Nanobody variants against the mRNA interferase MazF

Target, MazF from Gammaproteobacteria: MSRYIPARGDIIYIDFDPAMGREIQKRRPALVVSDQLLSRLTGFVLVCPITSTIRGNNAEVAIDGDIIRGVAISIQLKSLDYRERNIEFVEKADQTVVETMSMLLQELVAV

Starting nanobody, numbered sequentially along the chain: EVQLVESGGGLVQPGGSLRLSCAASGFAFSFYGMSWVRQAPGKGLEWIGRITTTGRTKYNPSLQSLVTISRDNSKNTLYLQMNSLRAEDTATYYCARDKKLEDTGFDYWGQGTTVTVSS

In silico complex, binder last:
């Protein structure tokens, strides 16, 4: 049986709990921003959670898929052990969504 | 408040073309998928199609050869181009904002603009 390995641009469901404080909680949709090879080699995935609450600010990237519609939140980027968190593939995001999120994340961490 | 205002309707001859506009205000337009819907006199609502936040479109198969949906996020405007119009395309045309997350349908509608296709 093949195990799903998350790839950049996948929209997934994943368990975010346990979480603390203002961190994203529960099982939520998320946008995968890490490369598939990274996930295969490490067992980790980098994700930005998706929420239906749209504030329209510059930390949000619109998600308007066939199934999942809302915003992916750049500032809640998380590294998760996807093998322990019930990851499930939903659909692929549009390439422009992936590019926009990548650009925001690069700006967040640039020196 | 959320407002959607359609314009560009009028009388057009069979075989003609018409471009409708929908001006959006009161919300972050670029963050929402948008749809066009129409209602012919004495008939129910008919979904025409939608456009995603990134510009990807999906159409009612019965209308896809006649219509093109586009958007300009810098102008908060949704467009419907209609070509090769027929008498049965006479209707009131509405723009609508798509619901979010795993929901379908629309949460806001415009007042509509009327298109009459007649000789």
């Amino acid at each position: 049986m093949s195990r799903y390995i998350p790839a950049r641009g996948d929209i997934i469901y994943i368990d975010f709990d346990p979480a603390m404080g203002r961190e994203i909680q529960k099982r939520r949709p998320a946008l995968v921003v890490s490369d598939q090879l990274l996930s295969r080699l490490t067992g980790f995935v980098l994700v930005c959670p998706i929420t239906s609450t749209i504030r329209g600010n510059n930390a949000e990237v619109a998600i308007d898929g066939d199934i999942i519609r809302g915003v992916a939140i750049s500032i809640q980027l998380k590294s998760l052990d996807y093998r322990e968190r019930n990851i499930e593939f939903v659909e692929k995001a549009d390439q422009t969504v992936v590019e926009t999120m990548s650009m925001l994340l690069q700006e967040l961490v640039a020196v | 408040e959320v407002q959607l205002v359609e314009s560009g309707g009028g009388l057009v001859q069979p075989g003609g073309s018409l471009r409708l506009s929908c001006a959006a205000s009161g919300f972050a337009f670029s963050f929402y998928g948008m749809s066009w819907v129409r209602q012919a006199p004495g008939k129910g609502l008919e979904w025409i199609g939608r456009i995603t936040t990134t510009g990807r479109t999906k159409y009612n198969p019965s209308l896809q050869s006649l219509v093109t949906i586009s958007r300009d996020n810098s102008k908060n405007t949704l467009y419907l181009q209609m070509n090769s119009l027929r008498a049965e395309d006479t209707a009131t045309y509405y723009c609508a904002r798509d619901k979010k997350l795993e929901d379908t349908g629309f949460d806001y509608w415009g007042q509509g603009t009327t298109v009459t296709v007649s000789s």

Every structure and binding effect described here was computed, not measured.

1. Binder arginine 50 was changed to glutamate and lysine 58 to histidine, both in CDR2. Arg50 formed a salt bridge with target Asp64 and lay near target Arg69; Lys58 had no steady contact. Judged against the starting sequence, the variant's predicted hold was far looser. No reliable complex emerged. Placing an acid beside Asp64 probably cost more than relieving repulsion from Arg69 could repay.

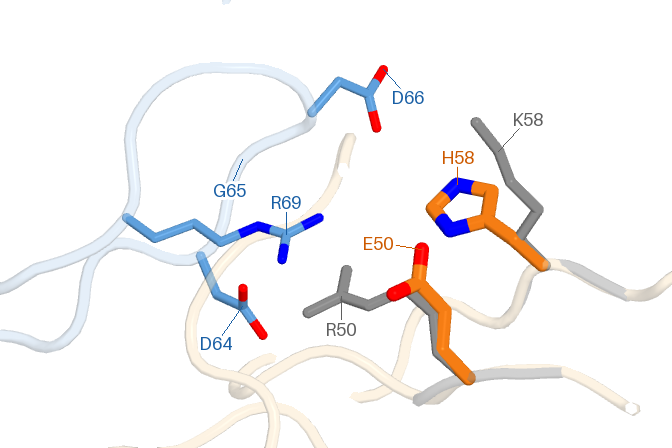
Arginine 50 to glutamate and lysine 58 to histidine, overlaid on the parent pose, with old side chains gray, new ones orange, and target Asp64, Asp66 and Arg69 blue. In every panel, a dashed line is a polar contact in that particular model; a bond that most other predictions lack is treated as absent in the text.

2. Phenylalanine 31 (CDR1) was changed to serine and aspartate 98 (CDR3) to threonine. Phe31 rested against target Ile54, Gly56, Glu60, Ala62 and Val71, while Asp98 grazed target Arg69. With these replacements, the modelled interaction was severely undermined. The binder could not be placed confidently, perhaps because small, polar serine could not cover that largely nonpolar patch.

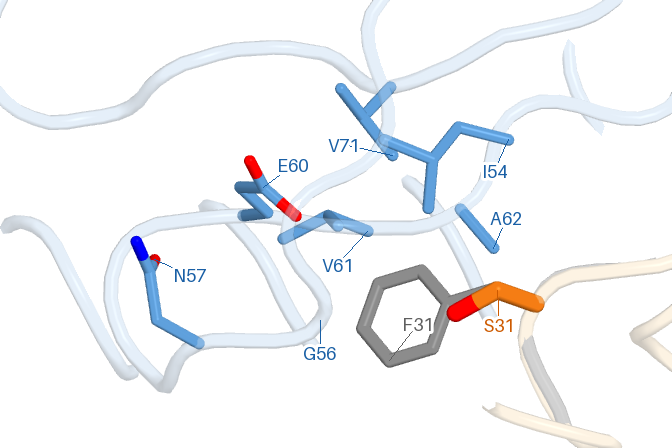
Phenylalanine 31 to serine, overlaid near target Ile54, Gly56, Glu60, Ala62 and Val71.

3. In CDR2, threonine 52 was changed to arginine and threonine 53 to methionine. Both threonines lay against target Asp64; Thr53 also made a backbone hydrogen bond to it and touched target Ala62. For the complex, this was predicted to be a strongly affinity-reducing change. No dependable pose was found, and the longer side chains may have crowded Asp64.

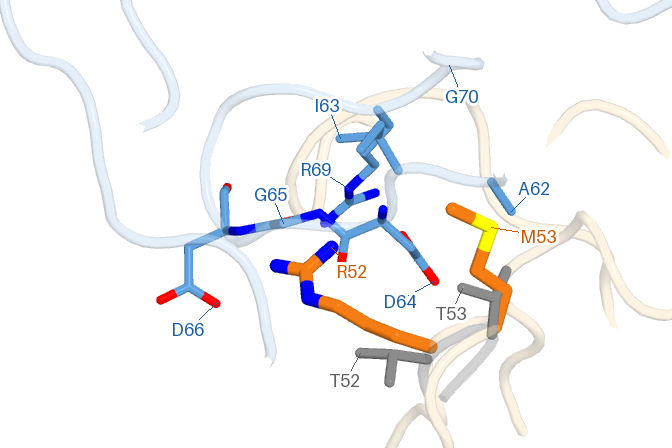
Threonine 52 to arginine and threonine 53 to methionine, overlaid near target Ala62, Asp64 and Arg69.

4. In CDR3, leucine 101 and aspartate 103 were each changed to glycine. Leu101 contacted target Ser52 and shared a backbone hydrogen bond with target Arg69, which Asp103 brushed. For this variant, predicted binding improved, and it became the parent sequence. Gly101 only skimmed Arg69 and Gly103 had no steady partner, so the contacts did not explain the gain. Glycine may have eased strain in the loop.

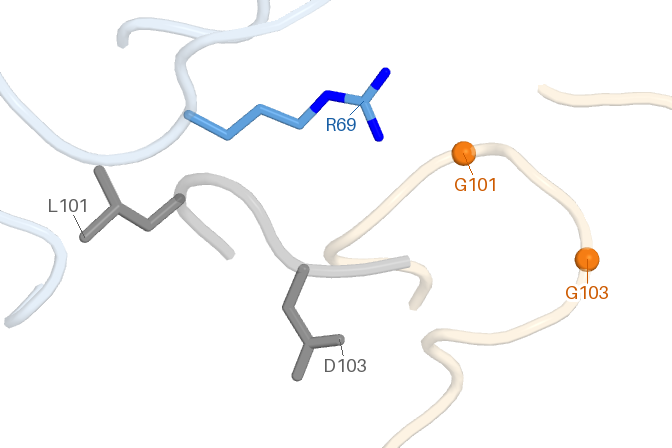
Leucine 101 and aspartate 103 to glycine, beside target Arg69.

5. Glycine 33 (CDR1) and arginine 50 were each changed to tyrosine. Gly33 lightly touched target Asp64, the salt-bridge partner of Arg50. The replacements sharply reduced predicted affinity. The model gave no trustworthy placement. Loss of the charge pair, added bulk around Asp64, or both could have been responsible.

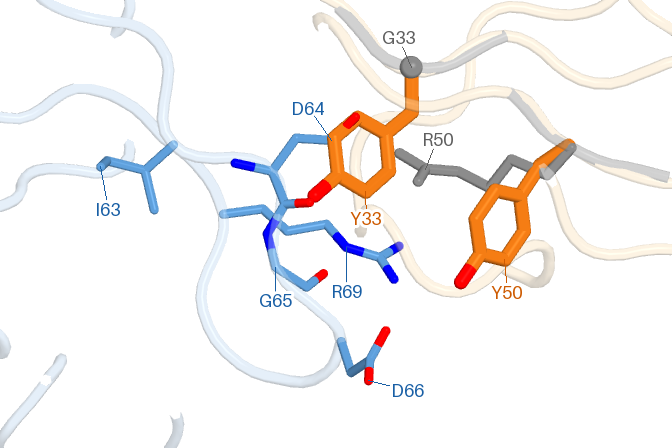
Glycine 33 and arginine 50 to tyrosine, overlaid near target Asp64 and Arg69.

6. Lysine 58 was changed to arginine and glycine 101 to methionine. Lys58 had no lasting contact, and Gly101 grazed target Arg69. Judged against the parent sequence, the variant's computed hold was looser. Yet Arg58 and Asp98 gained salt bridges to target Asp66 and Arg69, respectively. Met101 reached target Pro29, Ile50, Thr51, Ser52 and Ile68 and hydrogen-bonded to the Arg69 backbone. These added contacts left the loss unexplained.

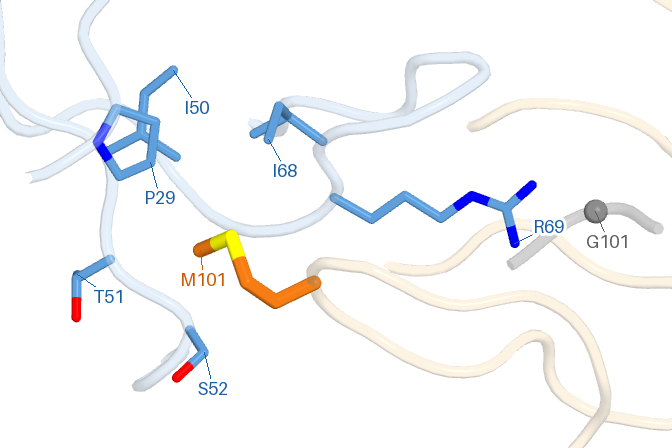
Glycine 101 to methionine, among target Pro29, Ile50, Thr51, Ser52, Ile68 and Arg69.

7. Tyrosine 32 (CDR1) was changed to histidine and threonine 53 to lysine. Tyr32 leaned on target Ile54, and Thr53 on target Ala62 and Asp64. Owing to these replacements, the predicted interaction was greatly weakened. No convincing complex was obtained. Like methionine earlier, lysine may have been too long for position 53, despite the nearby acid.

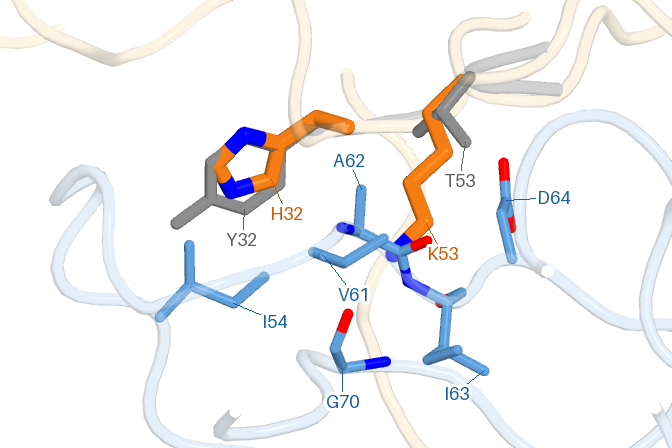
Tyrosine 32 to histidine and threonine 53 to lysine, overlaid near target Ile54, Ala62 and Asp64.

8. In CDR3, lysine 100 was changed to histidine and threonine 104 to proline. Lys100 just reached target Arg69; Thr104 had no steady contact. In the modelled complex this was an affinity-enhancing change, and it was carried forward. His100 lay against target Ser52, Ile54, Arg69 and Gly70, and Pro104 brushed Arg69. Binder Asp98 gained a salt bridge to Arg69 and Glu102 met target Ile68, although Thr54 lost its packing against target Asp94. A compact ring and a stiffer loop may both have helped.

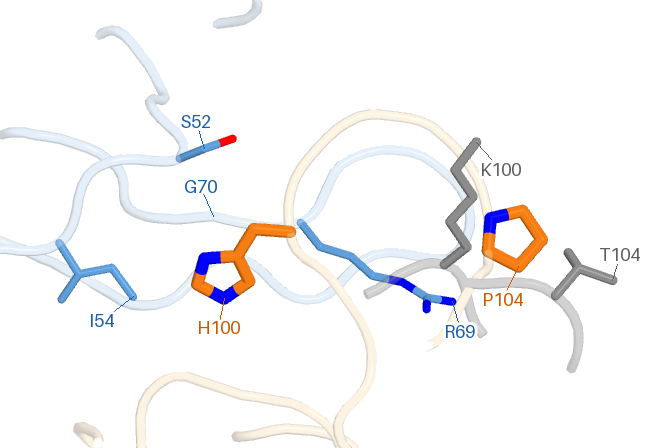
Lysine 100 to histidine and threonine 104 to proline, with target Ser52, Ile54, Arg69 and Gly70.

9. Histidine 100 was changed to tryptophan and glutamate 102 to aspartate. His100 covered target Ser52, Ile54, Arg69 and Gly70; Glu102 hydrogen-bonded to target Tyr13 and touched Ile67 and Ile68. For this variant, predicted binding deteriorated markedly. Trp100 added target Val71, but binder Phe31 and Tyr32 both lost Ile54, and Asp102 kept only the Tyr13 bond. The large indole possibly displaced CDR1, while the shorter acid reached less surface.

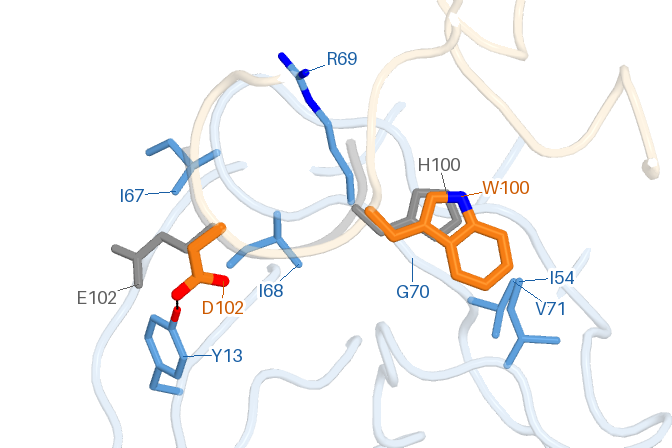
Histidine 100 to tryptophan and glutamate 102 to aspartate, with target Tyr13, Ile54, Ile67, Ile68 and Val71.

10. Phenylalanine 31 was changed to leucine and histidine 100 to phenylalanine. Phe31 touched target Ile54, Gly56, Glu60 and Val71, and His100 the adjoining Ser52 patch. The replacements were roughly neutral with respect to predicted affinity, and the parent sequence was retained. Leu31 contacted only target Ile54 and Ala62, while Phe100 kept the histidine's contacts and added Val71. One change may have offset the other.

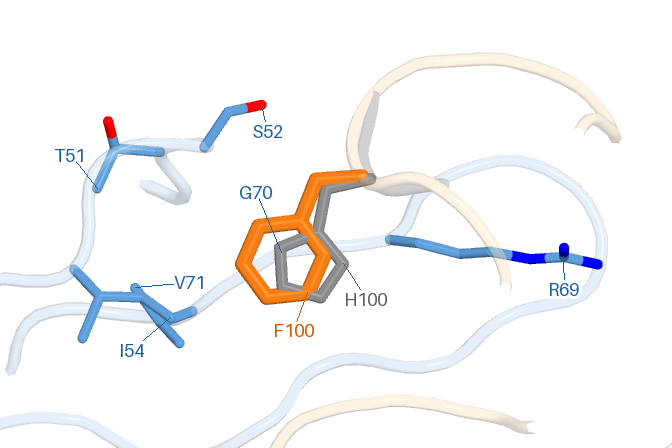
Histidine 100 to phenylalanine, with target Ser52, Ile54, Arg69, Gly70 and Val71.

11. Serine 30 (CDR1) was changed to proline and glycine 103 to tyrosine. Ser30 grazed target Ala62, and Gly103 by now shared a backbone hydrogen bond with target Ile67. Relative to the parent sequence, the variant's expected hold was looser. Both contacts survived, but binder Glu102 no longer rested on Ile67. Either replacement might have restricted a useful backbone conformation.

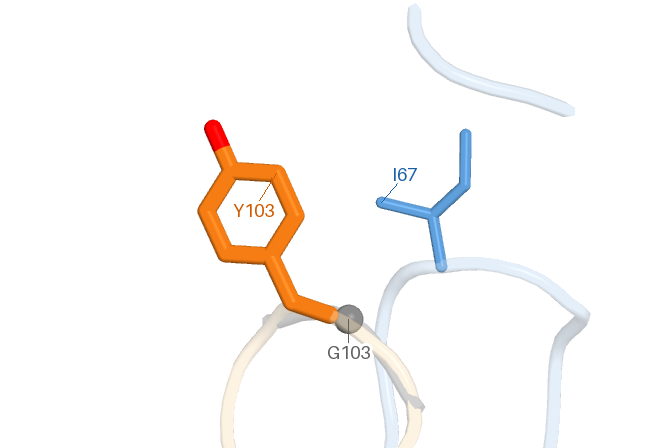
Glycine 103 to tyrosine, beside target Ile67.

12. Arginine 56 (CDR2) was changed to lysine and histidine 100 to proline. Arg56 formed a salt bridge with target Asp94; His100 touched target Ser52, Ile54, Arg69 and Gly70. With these replacements, the computed interaction was reinforced, and the variant became the parent sequence. Lys56 kept the bridge, and Pro100 retained Ser52 and Ile54. Binder Thr54 regained its packing against Asp94, while Glu102 lost target Ile68. Proline may have preorganised CDR3, though its effect was not isolated.

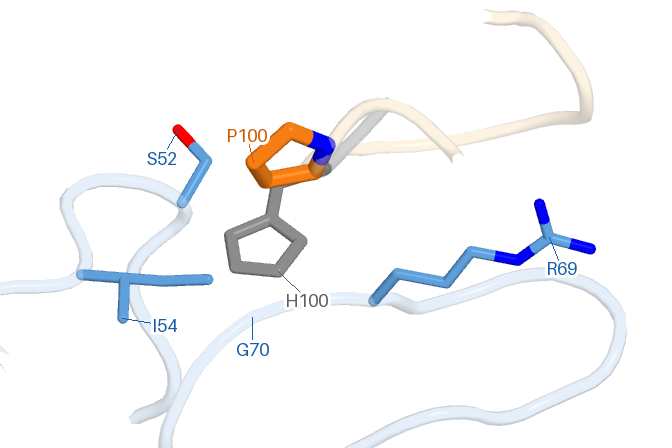
Histidine 100 to proline, with target Ser52, Ile54, Arg69 and Gly70.

13. Phenylalanine 31 was changed to glutamine and tyrosine 32 to phenylalanine. Both original rings touched target Ile54, and Phe31 also covered Gly56, Glu60, Ala62 and Val71. For the complex, this was modelled as a strongly affinity-reducing change. Each new residue contacted Ile54 alone, although binder Glu102 regained target Ile68. Uncovering the patch beneath Phe31 seemed the likelier cause.

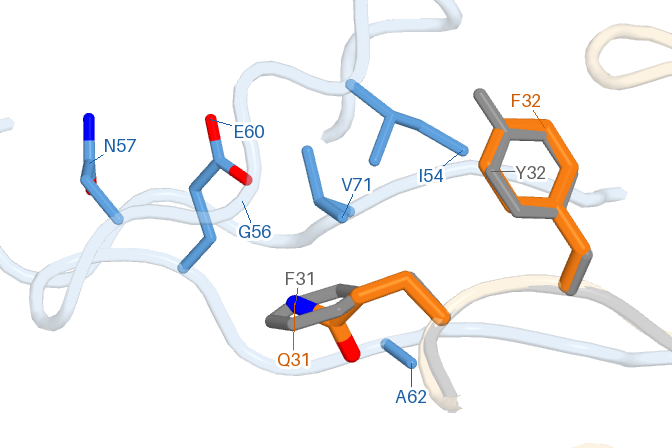
Phenylalanine 31 to glutamine and tyrosine 32 to phenylalanine, with target Ile54, Gly56, Glu60, Ala62 and Val71.

14. Threonine 52 was changed to serine and glycine 101 to leucine. Thr52 sat against target Asp64, and Gly101 shared a backbone hydrogen bond with target Arg69. For this variant, predicted binding deteriorated steeply. Both contacts persisted, and Leu101 pressed against target Thr51, Ser52, Ile68 and Arg69, but binder Gly103 lost its bond to target Ile67. Bulk at 101 may have distorted the loop, consistent with variants 4 and 6.

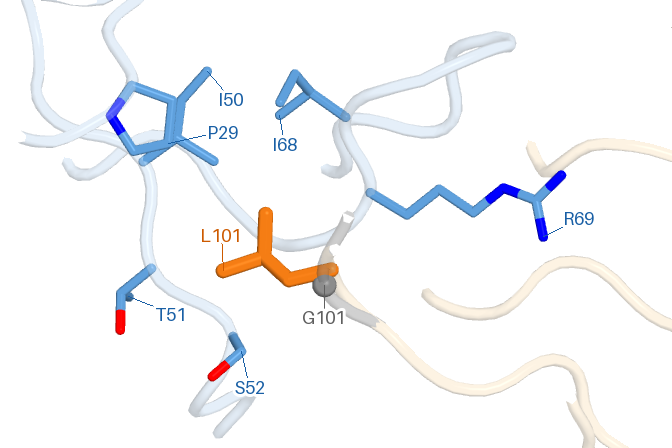
Glycine 101 to leucine, with target Thr51, Ser52, Ile68 and Arg69.

15. Alanine 28 (CDR1) was changed to histidine and arginine 50 to tyrosine. Ala28 skimmed target Gly56, and Arg50 paired with target Asp64. The replacements greatly reduced computed affinity. As with every variant lacking Arg50, no reliable pose emerged. This implicated the salt bridge, although Arg50 was never replaced alone.

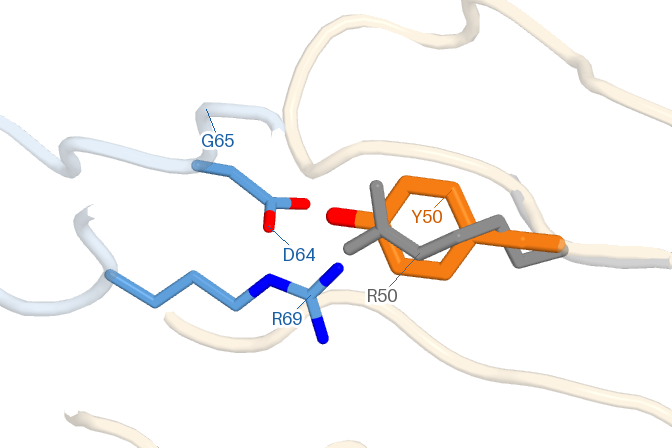
Arginine 50 to tyrosine, overlaid near target Asp64, Gly65 and Arg69.

16. Binder phenylalanine 31 and threonine 54 were each changed to valine. Phe31 covered the patch around target Ile54; Thr54 hydrogen-bonded to target Asp94 and touched Thr96. Judged against the parent sequence, the variant's predicted hold was looser. Val31 reached only target Ala62, and Val54 touched Asp94 without the hydrogen bond. A new salt bridge from binder Lys58 to target Asp66 apparently could not compensate for the lost ring and hydroxyl.

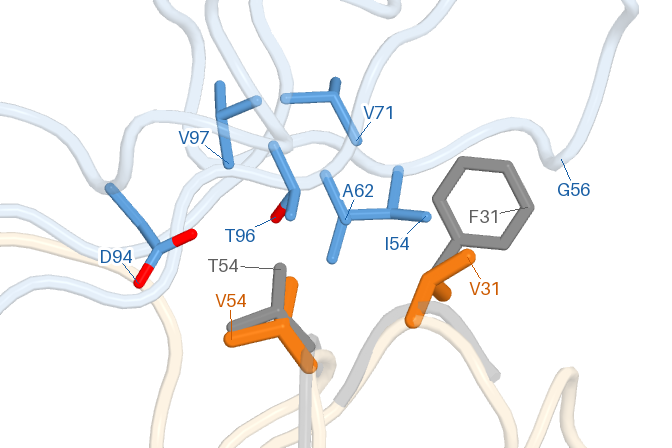
Phenylalanine 31 and threonine 54 to valine, with target Ile54, Ala62, Asp94 and Thr96.

Variant 12 ranked highest, with a confidently modelled interface and far better predicted binding than the starting sequence. It carried arginine 56 to lysine, lysine 100 to proline, leucine 101 to glycine, aspartate 103 to glycine and threonine 104 to proline.

Final sequence: EVQLVESGGGLVQPGGSLRLSCAASGFAFSFYGMSWVRQAPGKGLEWIGRITTTGKTKYNPSLQSLVTISRDNSKNTLYLQMNSLRAEDTATYYCARDKPGEGPGFDYWGQGTTVTVSS

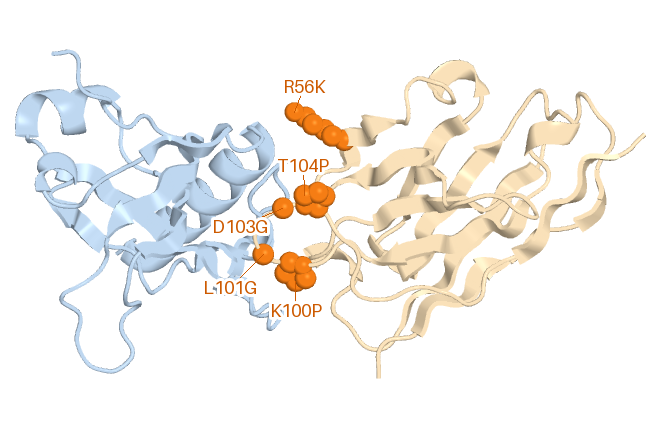
The final complex, with the target pale blue, the binder pale orange and side chains differing from the start as orange spheres.

The predictions favored a binder that surrounded target Asp64 with a positive Arg50 and small residues at 33, 52 and 53, and met target Asp94 with a hydroxyl at 54 and a positive charge at 56. They favored a large hydrophobic side chain at 31, with Tyr32 alongside, over the target's Ile54 patch. In CDR3, they preferred compact proline at 100 and glycines at 101 and 103, whose backbones bonded to target Arg69 and Ile67, with binder Asp98 and Glu102 engaging target Arg69 and Tyr13. They disfavored removing Arg50, crowding Asp64, small or polar residues at 31, and bulk at 101 or 103, even where it added contacts. Because all replacements came in pairs, each single-position preference remained an inference.